The target is a DUF7683 domain-containing protein from Bacteroidota.

Target sequence: METEVQRLISWFDKETDSLISEYNIEVLISLDELKTIFDPYPDDPLMYMVYDISPEIGVSLNKYFPFSFDFEKYSYQLDCFTAGT

Starting nanobody, numbered sequentially along the chain: QVQLQESGGGLVQAGGSLRLSCAASGTLSYILSMGWYRQAPGKEREFVAAIRPKGRLAYADSVKGRFTISRDNAKNTVYLQMNSLKPEDTAVYYCAVNIYYPEYYELEEYWGQGTQVTVSS

Structure prediction before any mutation:
Amino acid sequence: METEVQRLISWFDKETDSLISEYNIEVLISLDELKTIFDPYPDDPLMYMVYDISPEIGVSLNKYFPFSFDFEKYSYQLDCFTAGT
Amino acid sequence: QVQLQESGGGLVQAGGSLRLSCAASGTLSYILSMGWYRQAPGKEREFVAAIRPKGRLAYADSVKGRFTISRDNAKNTVYLQMNSLKPEDTAVYYCAVNIYYPEYYELEEYWGQGTQVTVSS
């Protein structure tokens, strides 16, 4: 039985490494769709770990939902948290 | 099984400082995040600060510039340095840790029992 989770885009200021904000994408894109965009780690088939979002990945994500990336200012990643927190 | 041992709470005058510690022990694997939440009487639990994956830092707006989170990876311990404390910071502070277990493909969240911080005016 898989753990219930919420997946988010989190972004951080490139100079300070401090969190700017998060955007919950759980209802916007499925895990199967995420797997086609990201290259899941071999020991992380459910994508529970953190994955960087490159500009190429950002373009792929934008095929599923609108999102305004600014890769010059921010670092982006896909985060996963347990739903009961 | 993971156990979290919190320490460092107490009573302090407004403007003072406290340092909280949370040591994680037990069956540890990939520790994805370590951080702090707090709950004052009659209020919902709120986020305070966390160290996210790759050492990235997150702070609630209400504590930015006053609180500093840090980690000792060798001891699996997270610290919260709380400066310029205000009566509004009075709460029970809880440590929380998120751990991924690749052996079971499971993401787990663990919580401490909490440590009281009381800031008198």
């Amino acid at each position: 039985m898989e753990t219930e989770v919420q997946r988010l885009i989190s972004w951080f200021d490139k100079e300070t490494d401090s969190l700017i904000s998060e955007y919950n994408i759980e209802v916007l894109i499925s895990l199967d769709e995420l797997k086609t965009i990201f290259d899941p780690y071999p020991d992380d088939p459910l994508m529970y770990m953190v994955y960087d979002i490159s500009p190429e990945i950002g373009v792929s994500l934008n095929k599923y939902f609108p999102f305004s990336f600014d890769f010059e200012k921010y670092s982006y990643q896909l985060d996963c948290f347990t739903a009961g927190t | 099984q993971v156990q979290l041992q919190e320490s460092g709470g107490g009573l302090v005058q407004a403007g003072g400082s406290l340092r909280l510690s949370c040591a994680a022990s037990g069956t540890l694997s990939y520790i994805l995040s370590m951080g702090w939440y707090r709950q004052a009487p009659g209020k919902e639990r709120e986020f305070v600060a966390a160290i996210r994956p790759k050492g990235r830092l997150a702070y609630a707006d209400s504590v930015k510039g006053r609180f500093t989170i840090s980690r000792d990876n060798a001891k699996n311990t997270v610290y919260l340095q709380m400066n310029s404390l205000k009566p509004e910071d009075t709460a029970v502070y809880y440590c929380a840790v998120n751990i991924y277990y690749p052996e079971y493909y499971e993401l787990e969240e663990y919580w401490g029992q909490g440590t009281q911080v009381t800031v008198s005016s």

All structures and outcomes here are model predictions, and none has been checked by experiment.

## Candidate 1: R52H

R52H is predicted to be strongly deleterious. In the starting nanobody, R52 in CDR2 forms salt bridges with the target's E22 and D79 and rests against F81. With histidine, the model finds no reliable binding arrangement. A shorter, mostly neutral side chain probably cannot satisfy those acids.

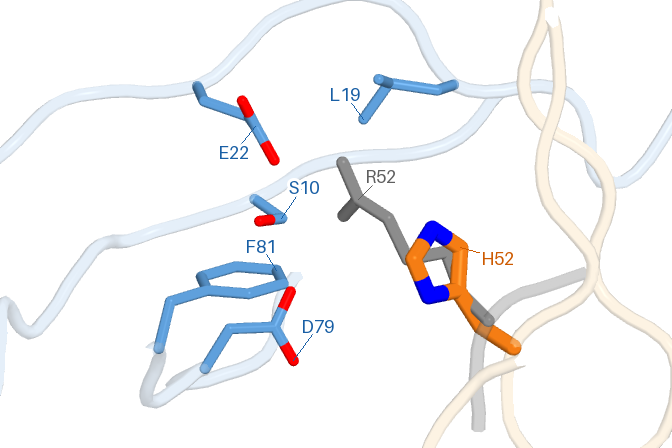
R52H, overlaid on the earlier pose near E22, D79 and F81, with the old side chain gray, the new one orange and target residues blue. Only one of the repeated predictions is pictured each time, with dashes for its possible hydrogen bonds; some don't hold up in repeat predictions, and the text doesn't count them.

## Candidate 2: L57R

By the model, L57R makes the nanobody less likely to bind. L57 in CDR2 hydrogen-bonds backbone to backbone with the target's D17 and L19. Arginine keeps only the L19 link, while the binder's L107 loses touch with target C80 and F81. Even backbone pairing seems to depend on the side chain.

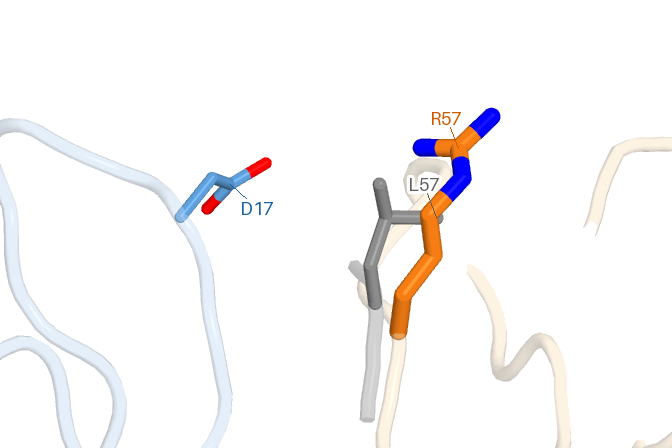
L57R beside target D17.

## Candidate 3: R52H/E109D

The pair R52H/E109D is predicted to be highly deleterious, and the complex cannot be placed with confidence. Besides removing the arginine, it shortens E109 in CDR3, which touched the target's T85. R52H did similar damage alone, so this says little about E109D.

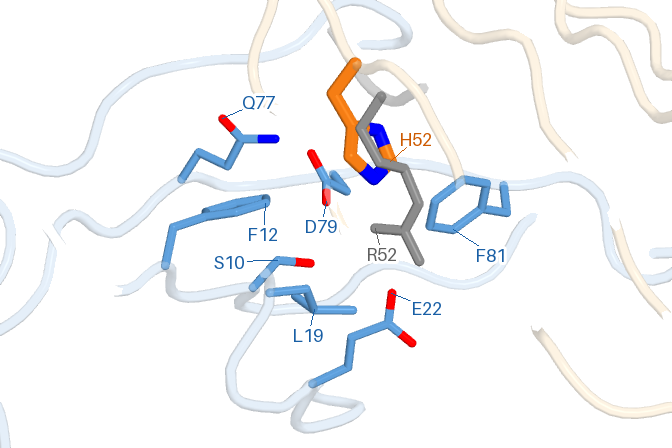
R52H among target residues including E22, D79 and F81.

## Candidate 4: L107F

L107F yields a binder the model considers less likely to bind. L107 in CDR3 nestles against the target's Y48, C80, F81 and T82, whereas phenylalanine reaches only Y48 and T82. Both side chains are hydrophobic, so the flat, bulkier ring is probably a poorer fit.

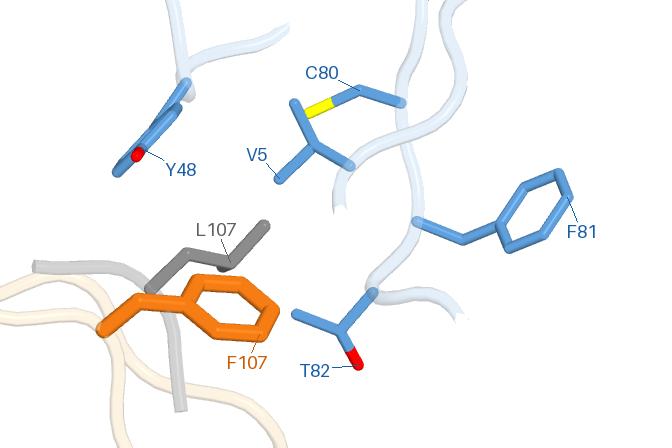
L107F with target V5, Y48, C80, F81 and T82.

## Candidate 5: Y30R/E108L

Together, Y30R/E108L are predicted to be beneficial, and both enter the working design. Y30 in CDR1 lay against the target's M49. Arginine keeps that contact and adds a salt bridge to D43. Position 108 in CDR3 has no lasting target contact before or after, though losing a negative charge could help near an acidic surface. The new bridge is a plausible explanation, but the swaps' effects cannot be separated.

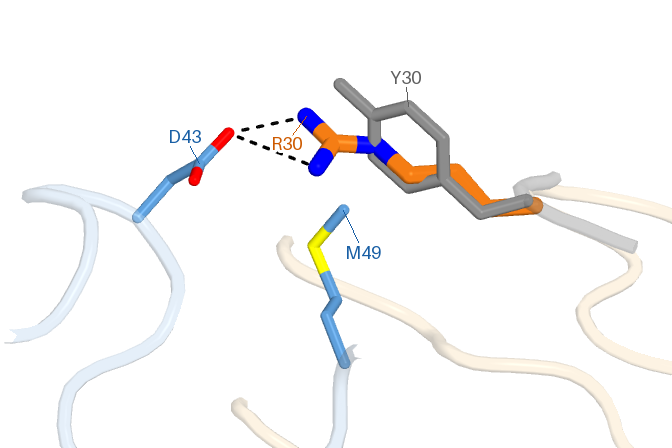
Y30R next to target D43 and M49.

## Candidate 6: R30W/L57N

With R30W/L57N, the model finds binding far less likely and settles on no dependable pose. Tryptophan cannot reproduce the salt bridge to target D43, and asparagine replaces the leucine whose backbone pairs with target D17 and L19. Either swap, or both, could be responsible.

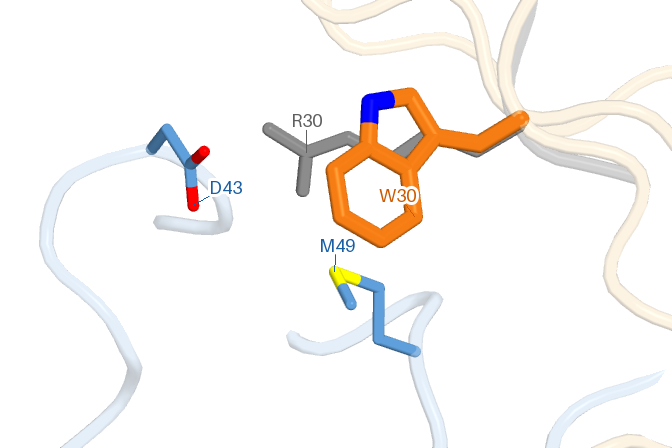
R30W, overlaid on the earlier pose near target D43 and M49.

## Candidate 7: R56S

A large deleterious effect is predicted for R56S. In the working design, R56 in CDR2 leans on the target's F12 and hydrogen-bonds to Q77. Serine only grazes F12 and loses the bond. The binder's R52 picks up contact with F12, but apparently cannot make up for the missing reach.

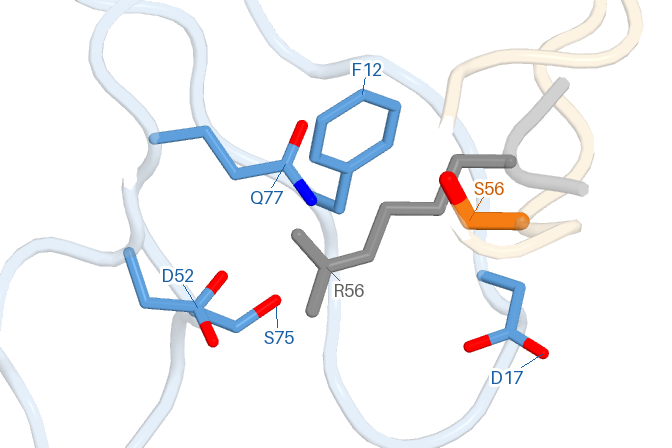
R56S near target F12, D17 and Q77.

## Candidate 8: Y100V

Y100V leaves the nanobody much less likely to bind, by the model. Y100 in CDR3 hydrogen-bonds to the target's D44 and the backbone of D43, while lying against D44, Y48 and M49. Small, nonpolar valine retains only Y48. Elsewhere, binder R56 gains contact with target D17, and binder Y105 loses D43. Tyrosine appears to anchor CDR3 to this target loop.

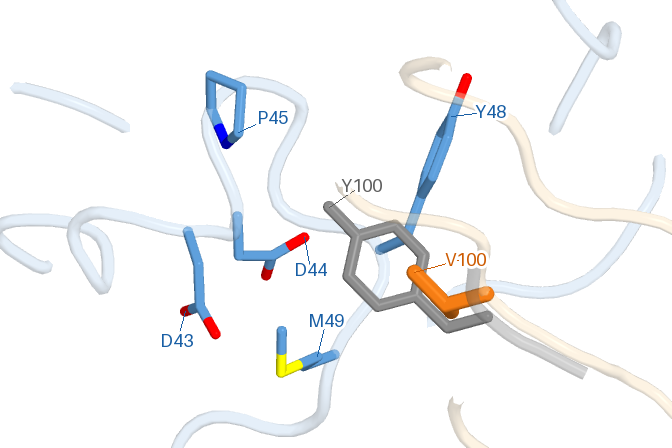
Y100V with target D43, D44, P45, Y48 and M49.

## Candidate 9: R30T

The prediction for R30T is deleterious. Short, neutral threonine gives up the salt bridge to target D43 and only brushes M49. This single swap suggests that arginine's charge, reach or both are useful here.

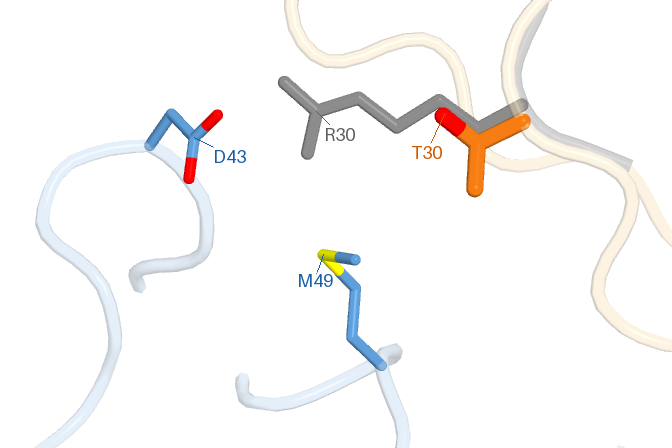
R30T beside target D43 and M49.

## Candidate 10: R52N

R52N comes out as far less likely to bind, with no trustworthy modelled pose. In the working design, R52 hydrogen-bonds to the target's S10 as well as engaging E22, D79 and F81. Asparagine can form hydrogen bonds, but like histidine it lacks the length and full positive charge that this site seems to need.

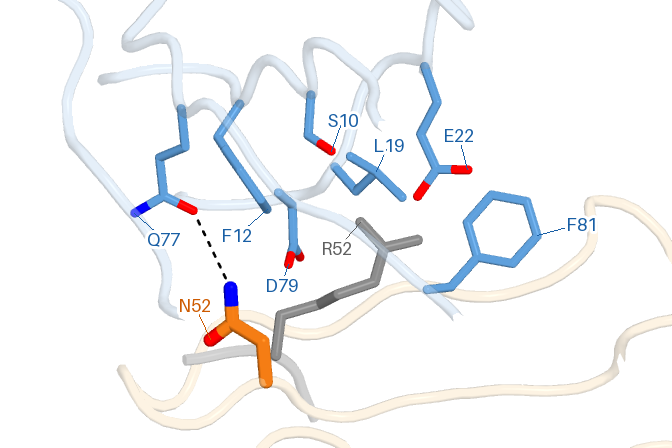
R52N among target residues including S10, E22, D79 and F81.

## Candidate 11: P53G/P102R

The model predicts P53G/P102R to be severely deleterious and cannot dock the result convincingly. P53 in CDR2 touched the target's V50, and P102 in CDR3 touched D43. Proline stiffens a backbone, so replacing both may loosen the loops, though neither swap can be blamed individually.

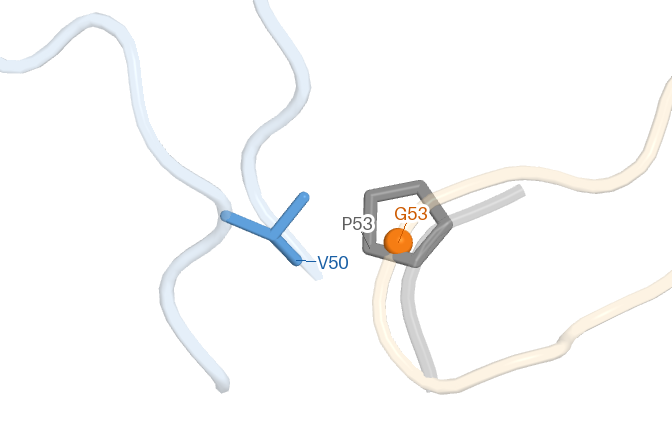
P53G near target V50.

## Candidate 12: Y100H

Y100H is predicted to be strongly deleterious. Histidine preserves the packing against target D44, Y48 and M49 but loses the hydrogen bonds to D43 and D44. Binder Y105 again parts from D43, while L107 gains a backbone hydrogen bond with target T3. An aromatic ring alone seems insufficient, which points to tyrosine's far-reaching hydroxyl.

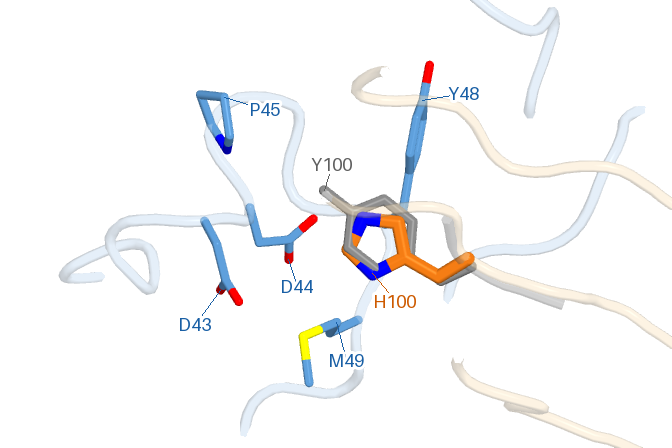
Y100H with target D43, D44, P45, Y48 and M49.

## Candidate 13: A58S

Binding is less likely with A58S, according to the model. Both alanine and serine at this CDR2 position touch the target's L19, and binder R52 and R56 gain contacts with target F12 and D17, respectively. The contacts don't explain the decline, although a hydroxyl may be unwelcome beside leucine.

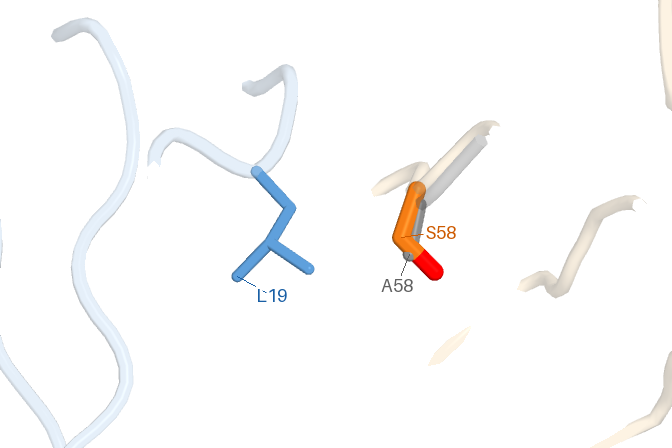
A58S next to target L19.

## Candidate 14: Y105R/L108D

Y105R/L108D is predicted to be deleterious. Y105 in CDR3 lies against the target's D43 and P45. Arginine keeps only P45, forming no salt bridge despite the nearby acid. Position 108 regains a negative charge and still has no stable target contact. Lost packing or added repulsion could each contribute.

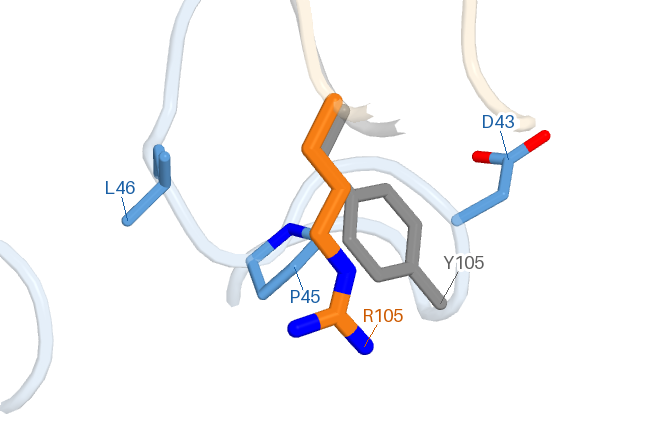
Y105R near target D43, P45 and L46.

## Candidate 15: R30K/Y100L

By the model, R30K/Y100L is much less likely to bind. K30 touches target M49 but, although positive, makes no salt bridge to D43. L100 keeps target Y48 and M49 without tyrosine's hydrogen bonds or D44 contact, and binder Y105 loses D43 once more. The result matches the other swaps at 100, leaving lysine's share uncertain.

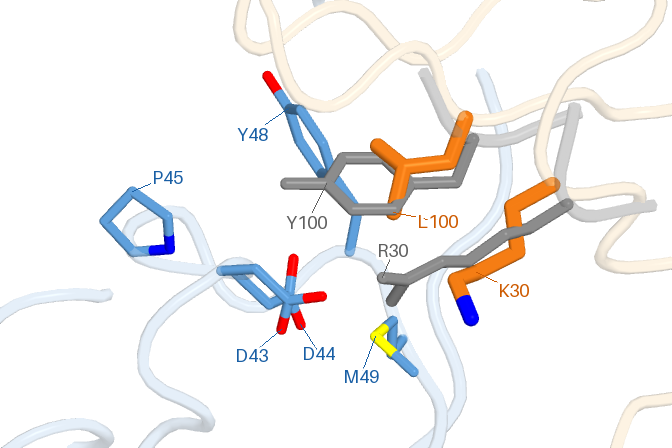
Y100L and R30K with target D43, D44, P45, Y48 and M49.

## Candidate 16: L32I

The model rates L32I as deleterious. Leucine and isoleucine at this CDR1 position both contact the target's M49, so the contacts offer no explanation. Branching closer to the backbone might subtly disturb the fit.

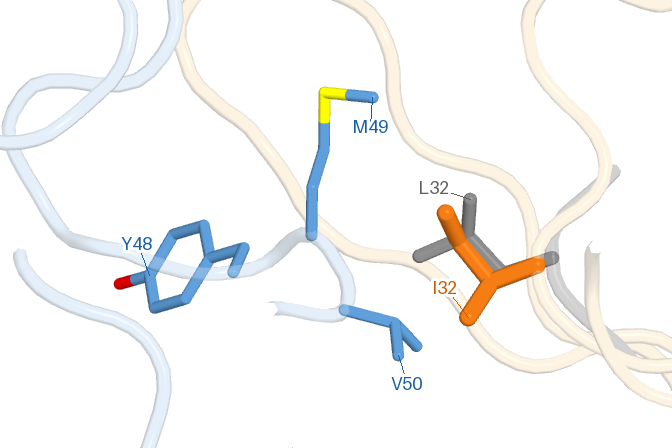
L32I beside target Y48, M49 and V50.

## Candidate 17: R56K

R56K is predicted to be beneficial and joins the working design. Arginine touched the target's F12 and hydrogen-bonded to Q77. Lysine trades that bond for a salt bridge to D17 while lying against F12, D17 and Q77. Unlike serine, it remains long enough to span this patch, and its compact charged tip may meet D17 more easily than arginine's.

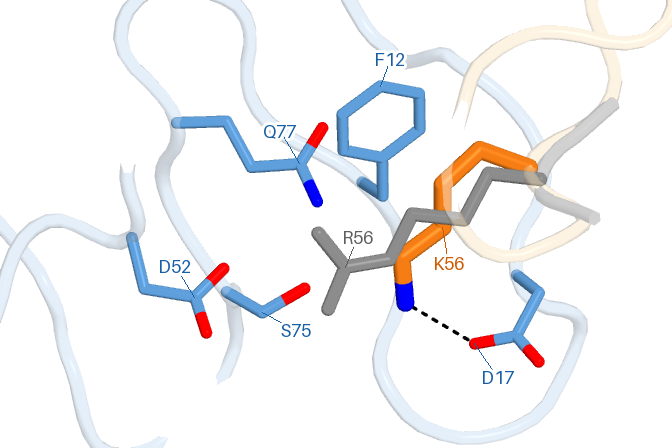
R56K near target F12, D17 and Q77.

## Candidate 18: S29G/L32N

S29G/L32N makes binding less likely in the model. Position 29 in CDR1 has no persistent target contact either way. L32 now only skims the target's Y48 and M49, and asparagine instead hydrogen-bonds to the Y48 backbone. That new bond does not explain the decline, which could reflect glycine's flexibility or the loss of a hydrophobic side chain.

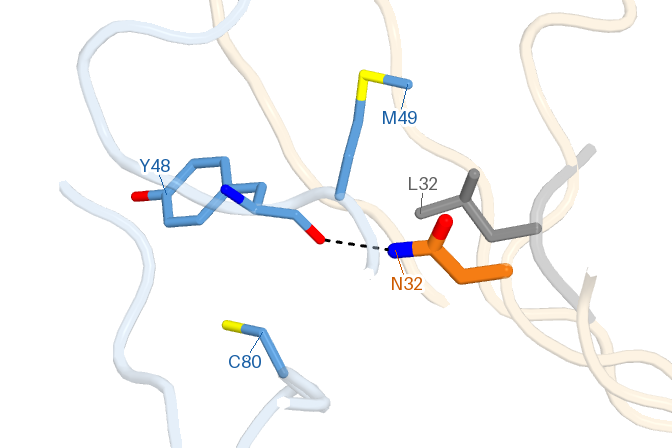
L32N with target Y48, M49 and C80.

## What this target wants

The best design carries Y30R/R56K/E108L. By the model, it is far more likely to bind than the starting nanobody, with moderate confidence in its interface.

Final sequence: QVQLQESGGGLVQAGGSLRLSCAASGTLSRILSMGWYRQAPGKEREFVAAIRPKGKLAYADSVKGRFTISRDNAKNTVYLQMNSLKPEDTAVYYCAVNIYYPEYYELLEYWGQGTQVTVSS

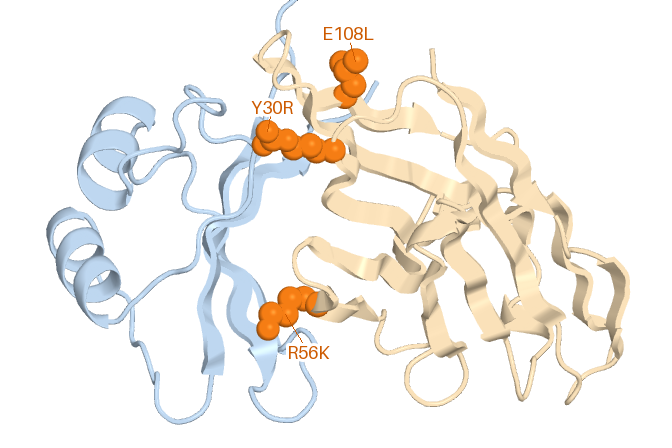
The final complex, with the target pale blue, the binder pale orange and side chains that differ from the start as orange spheres.

The predictions favor long, positive side chains placed to meet the target's acids: the binder's R52 at E22 and D79, K56 at D17, and R30 at D43. Binder K54 also pairs with target D52, though it was never varied. In CDR3, they favor tyrosine at 100, which combines hydrogen bonds to target D43 and D44 with packing against Y48 and M49.

Around these anchors, the model prefers L57 for backbone pairing with target D17 and L19, A58 beside L19, leucine at 32, and leucine over phenylalanine at 107. Binder P53, P102 and Y105 also contact the target and look worth keeping, although they were changed only in combination, as was position 108.

The predictions argue against shortening the positive side chains, giving up the hydrogen bonds of Y100, or adding positive charge that finds no partner. Even a conservative swap needs checking, because this surface appears to select for reach and shape as well as charge.